# Reading a nanobody interface on a RelE/ParE toxin

The target was a RelE/ParE family toxin from a type II toxin-antitoxin system in Pseudomonadota. The site combined a helical face, bearing both charged and hydrophobic side chains, with a strand near the N-terminus.

Target sequence, possibly a single domain of the toxin: MSYELVFDPRALKEWRKLGETIKVQLKKKLFEVLKNPKIEANRLREFPNCYKIKLRTSGYRLIYQVQDEKVTVFVIAIGQRDSEKVYKNTQKRIGTY

Starting nanobody: EVQLVESGGGLVQPGGSLRLSCAASGFTPSSYEMSWVRQAPGKGLEWIGRISKSGTTDYNPSLKSLVTISRDNSKNTLYLQMNSLRAEDTATYYCARSFEEGDVLRIIWGQGTTVTVSS

Every structure and binding effect described here was computed, not measured. Each step made a swap or two in the current lead, meaning the best design up to that point. Residues are numbered sequentially along each chain, without an antibody scheme.

## CDR2 and the helical face

Step 1 tried D58Y, replacing a CDR2 aspartate that rested against target V24. In this binder, the swap sharply reduced predicted binding. The variant could not be placed on the toxin with confidence, so crowding by the large ring was only a possible explanation.

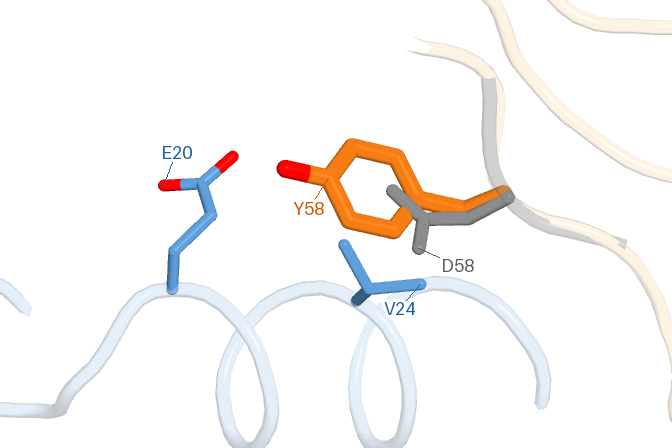
D58Y laid onto the earlier pose near target E20 and V24, with the old side chain gray, the new one orange and target residues blue. Each close-up shows one of several predicted models, with close polar atoms joined by dashes; only those that persist from model to model count as bonds in the text.

Step 2, R50H, changed a CDR2 arginine that formed a salt bridge with target E20. Relative to the current lead, modelled binding deteriorated greatly, and no reliable pose emerged. Histidine is shorter and mostly neutral, so it probably could not sustain the charge pair.

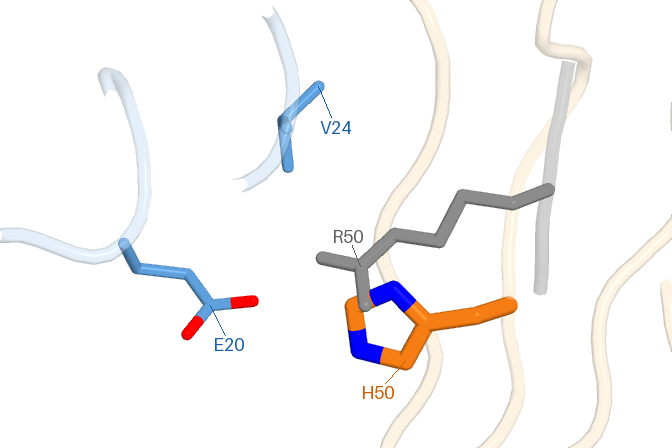
R50H beside target E20 and V24.

## CDR3, CDR1 and the rim of the site

Step 3 made D103N in CDR3, where the aspartate's backbone hydrogen-bonded to the backbone of target F7. The swap shifted predicted binding strongly for the better and was carried forward. Asparagine kept that bond, added another to the F7 backbone and settled against the same residue. Shedding a charge while keeping a side chain in this hydrophobic neighborhood probably helped.

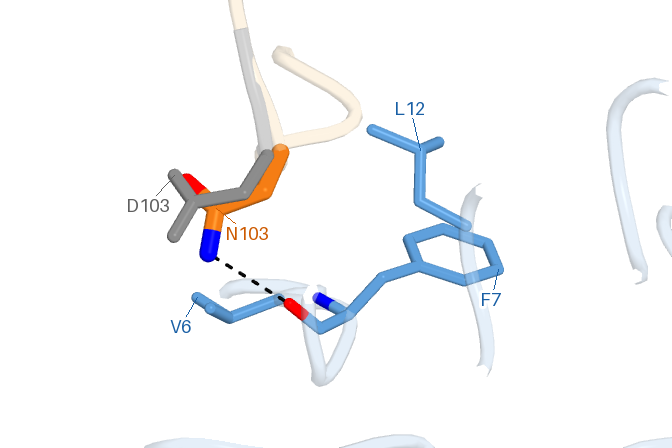
D103N with target V6, F7 and L12.

Step 4, E33P, replaced a CDR1 glutamate that paired with target K27 while lying near the like charge of target E20. The variant was predicted to bind far worse than the current lead and had no dependable pose. Losing the salt bridge was a likely cause, and proline may also have strained the backbone.

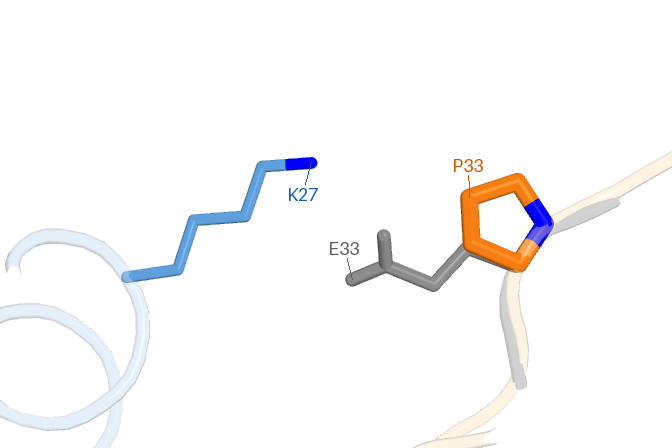
E33P laid onto the earlier pose, with target K27.

Step 5 was P29V/R106K. The CDR1 proline had no lasting target contact, while the CDR3 arginine formed a salt bridge with target E4. Together the swaps boosted predicted binding, and both were kept. Valine likewise made no regular contact and lysine preserved the bridge, so the contacts offered no explanation, and neither swap could be credited alone.

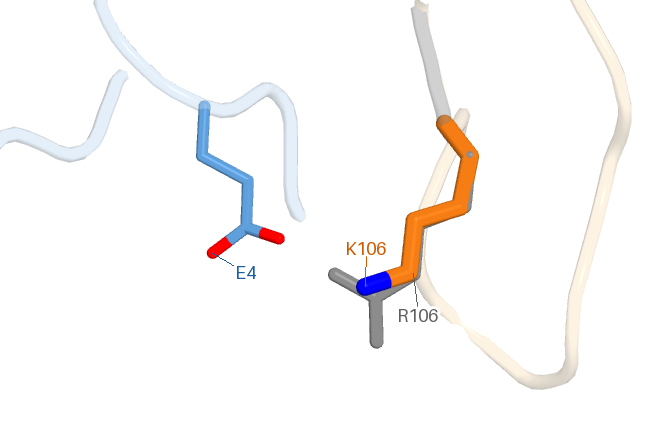
R106K next to target E4.

Step 6, F99S, changed a CDR3 phenylalanine that did not consistently touch the toxin. Computed binding improved, and the serine joined the current lead. It made no stable contact either, and binder E100 lost a salt bridge to target R16. Nothing in these contacts accounted for the gain.

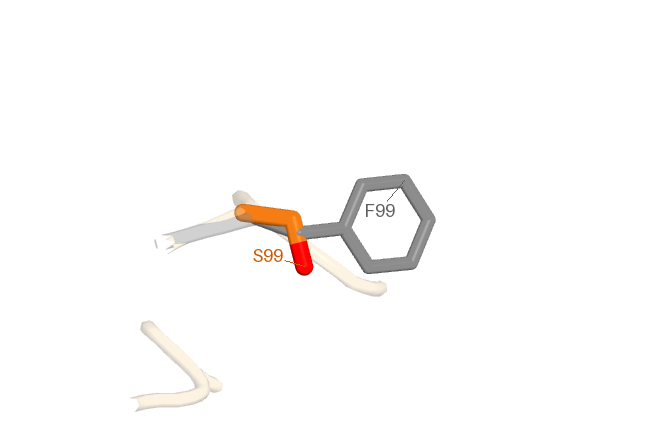
F99S, with no target residue near enough to draw.

Step 7 tried S54G at a CDR2 serine with no regular partner on the target. The swap left predicted binding about where it was, so serine stayed. Glycine found no partner either, suggesting that this position mattered little to the interface.

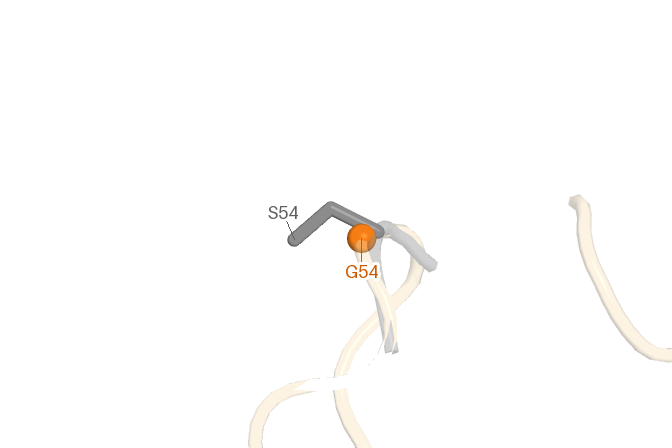
S54G, with no target residue within drawing range.

## CDR3 along the target's strand

Step 8, V104Y, enlarged a CDR3 valine that leaned on target E4. The variant was expected to bind about as well as the current lead and was not adopted. Tyrosine lay against target V6 instead, perhaps trading one modest contact for another.

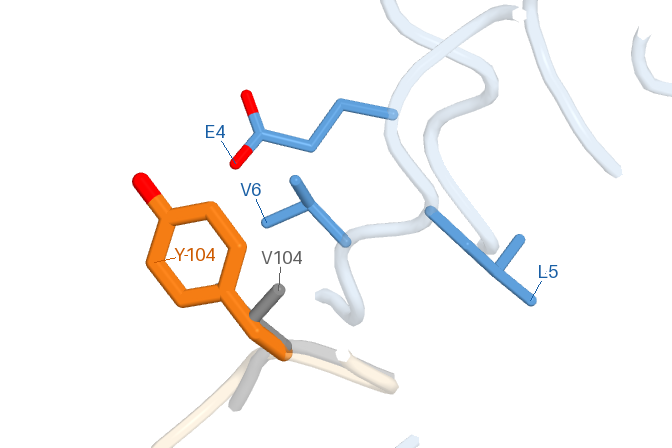
V104Y alongside target E4, L5 and V6.

Step 9, N103G, removed the side chain of the asparagine that hydrogen-bonded to the backbone of target F7. In this binder, it cut predicted binding severely. The bond between the backbones survived, but the additional one vanished. Glycine probably left space unfilled and may have made the loop floppier.

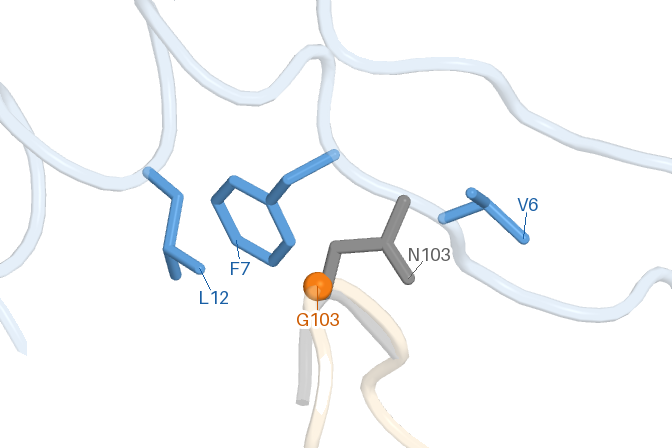
N103G with target V6, F7 and L12.

## Around target K27, F7 and F31

Step 10 made E33Q, neutralizing the binder glutamate that bridged to target K27 and sat close to target E20. Modelled binding deteriorated steeply, with no trustworthy pose. Glutamine has nearly the shape of glutamate, so the charge itself seemed to matter, outweighing any relief from repulsion by E20.

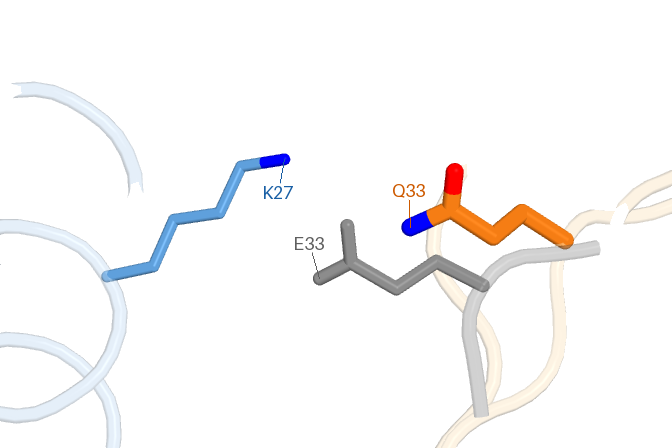
E33Q near target K27.

Step 11, N103L, put leucine in place of the asparagine bonded to the backbone of target F7. Predicted binding stayed roughly level, and asparagine was retained. Leucine held the bond between the backbones, gave up the additional one and touched target P9. Packing could apparently stand in for that bond. Read alongside aspartate and glycine, this suggested a preference for an uncharged side chain of moderate size.

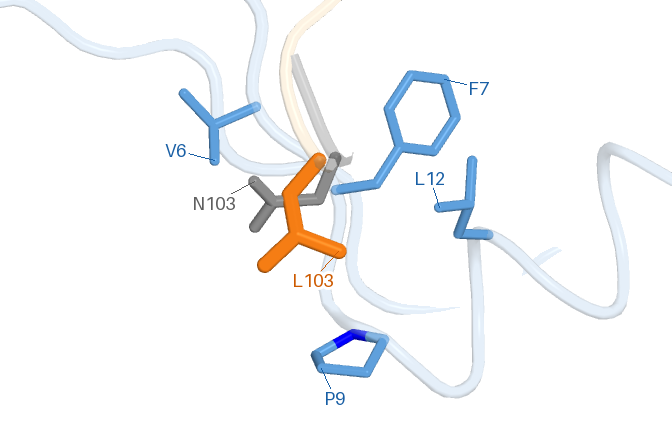
N103L among target V6, F7, P9 and L12.

Step 12 tried I107M at a CDR3 isoleucine nestled against target F31. Relative to the current lead, the variant was predicted to bind much worse. Methionine reached target L5 and L34 as well as F31, but binder L45 lost contact with target E32. The longer, more flexible chain may have disturbed the fit nearby, despite touching more of the toxin.

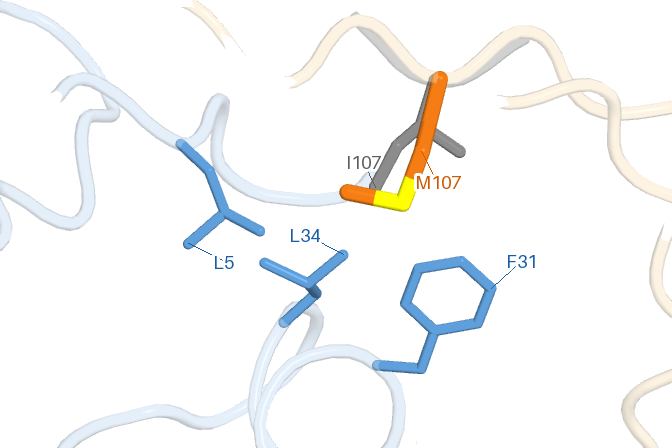
I107M with target L5, F31 and L34.

Step 13, E33W, put a large aromatic ring in place of the glutamate paired with target K27. The swap greatly reduced computed binding, and the pose was uncertain. Like proline and glutamine, tryptophan cannot form the salt bridge, which was the simplest explanation for all three.

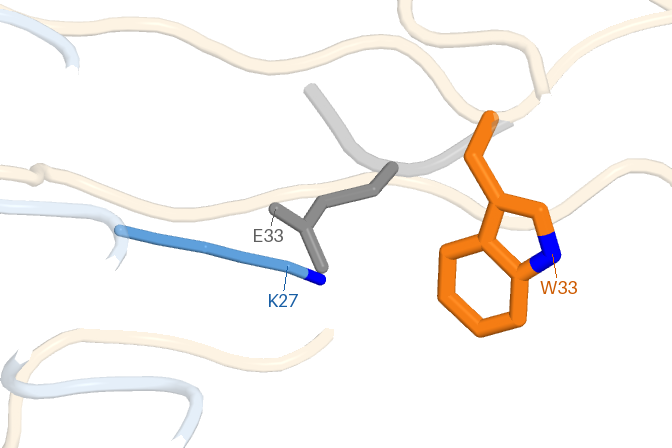
E33W near target K27.

Step 14 made E100V, replacing a CDR3 glutamate that lay against target W15, hydrogen-bonded to it and formed a salt bridge with target K27. Predicted binding was essentially unchanged, and glutamate stayed. Valine only grazed target L12 and W15, while binder V37 gained contact with target F31 and binder L45 parted from target E32. The glutamate's bonds may have done little more than repay the cost of taking its charge out of water.

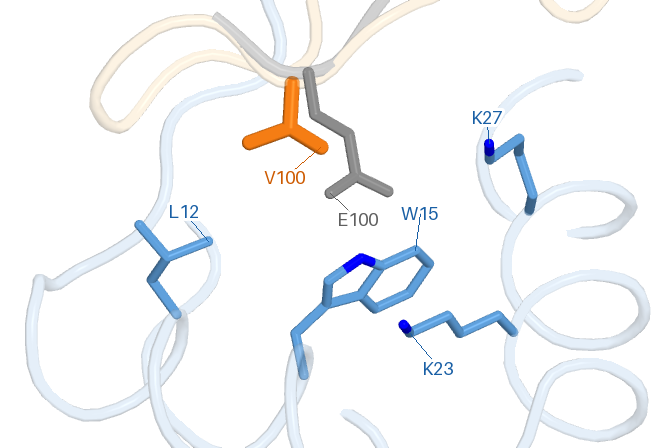
E100V with target L12, W15, K23 and K27.

## CDR2 against target E20 and V24

Step 15, R50K, exchanged the arginine paired with target E20 for another positive residue. Placed in the current lead, it shifted modelled binding unfavorably. Lysine kept the bridge, but the nanobody moved. Its V37 and L45 met target V24, and L45 gained a backbone hydrogen bond with target Q25. Meanwhile binder E33 drew away from target E20 and K27, and binder Q39 lost its hydrogen bond to target K35. Arginine's reach and shape probably helped set the pose.

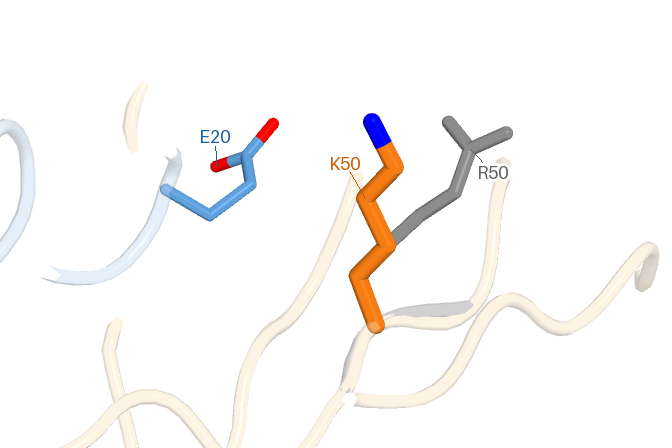
R50K and target E20, with the old binder laid onto the new pose.

Step 16 was R50Y/V104M, changing the arginine that bridged to target E20 and the valine that touched target E4. The pair was predicted to bind far worse than the current lead. Methionine still touched E4. Tyrosine gave up the bridge and lay on target V24, which binder W47 and D58 no longer contacted, and binder N60 came off target K28. That pointed toward R50Y, though neither swap was tested alone.

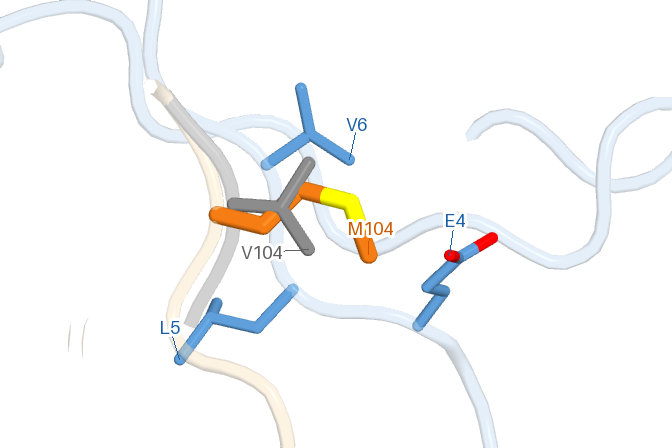
V104M alongside target E4, L5 and V6.

Step 17, D58F, replaced the aspartate resting on target V24. In this binder, predicted binding fell heavily. Phenylalanine found no stable contact, and the pose moved. Binder E100 paired with target R16 and binder L105 met target F7, but binder E33 lost its bridge to target K27 and binder L45 left target K35. As with tyrosine, an aromatic ring seemed a poor fit here.

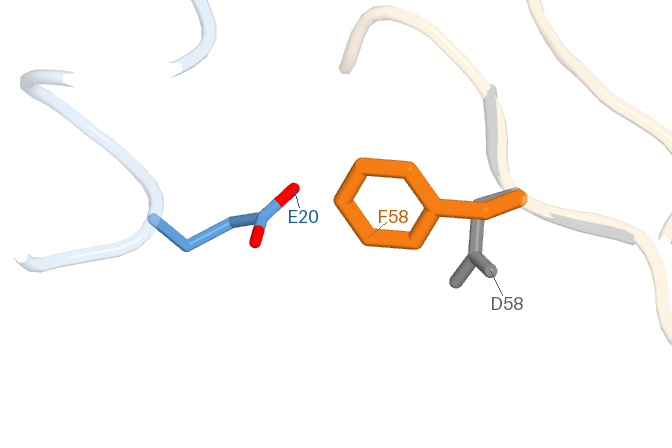
D58F and target E20, with the old binder laid onto the new pose.

## The whole interface

The best design was the one from step 6, carrying P29V/F99S/D103N/R106K. It was predicted to bind far better than the start, with a confidently modelled interface.

Its sequence: EVQLVESGGGLVQPGGSLRLSCAASGFTVSSYEMSWVRQAPGKGLEWIGRISKSGTTDYNPSLKSLVTISRDNSKNTLYLQMNSLRAEDTATYYCARSSEEGNVLKIIWGQGTTVTVSS

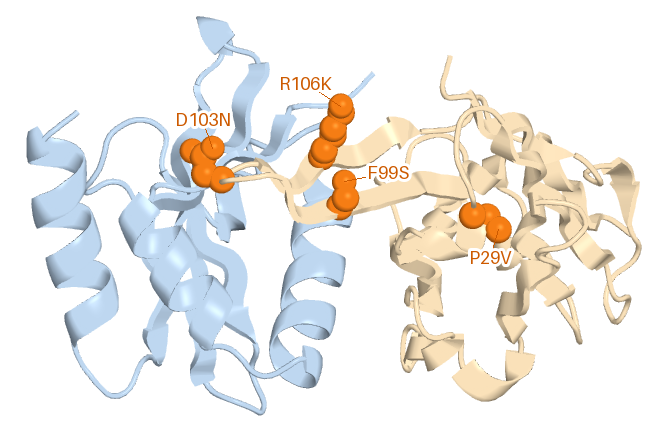
The final complex, with the target pale blue, the binder pale orange and side chains that differ from the start as orange spheres.

On the helical face, the predictions favored complementary charges: glutamate at binder position 33 for target K27, and arginine at 50 for target E20, where even lysine fell short. They also favored the small aspartate at 58 beside target V24, and branched isoleucine at 107 against target F31. The binder's framework residues L45, W47 and W109 supplied hydrophobic packing nearby, though they were never varied.

Along the strand, binder positions 103 and 105 paired backbone to backbone with target F7 and L5. The predictions favored a neutral, medium-sized side chain at 103, either asparagine or leucine, and tolerated the lone swaps tried at binder positions 54, 100 and 104. They argued against removing the charge at 33 or 50, and against aromatic rings at 58, aspartate or glycine at 103, and methionine at 107.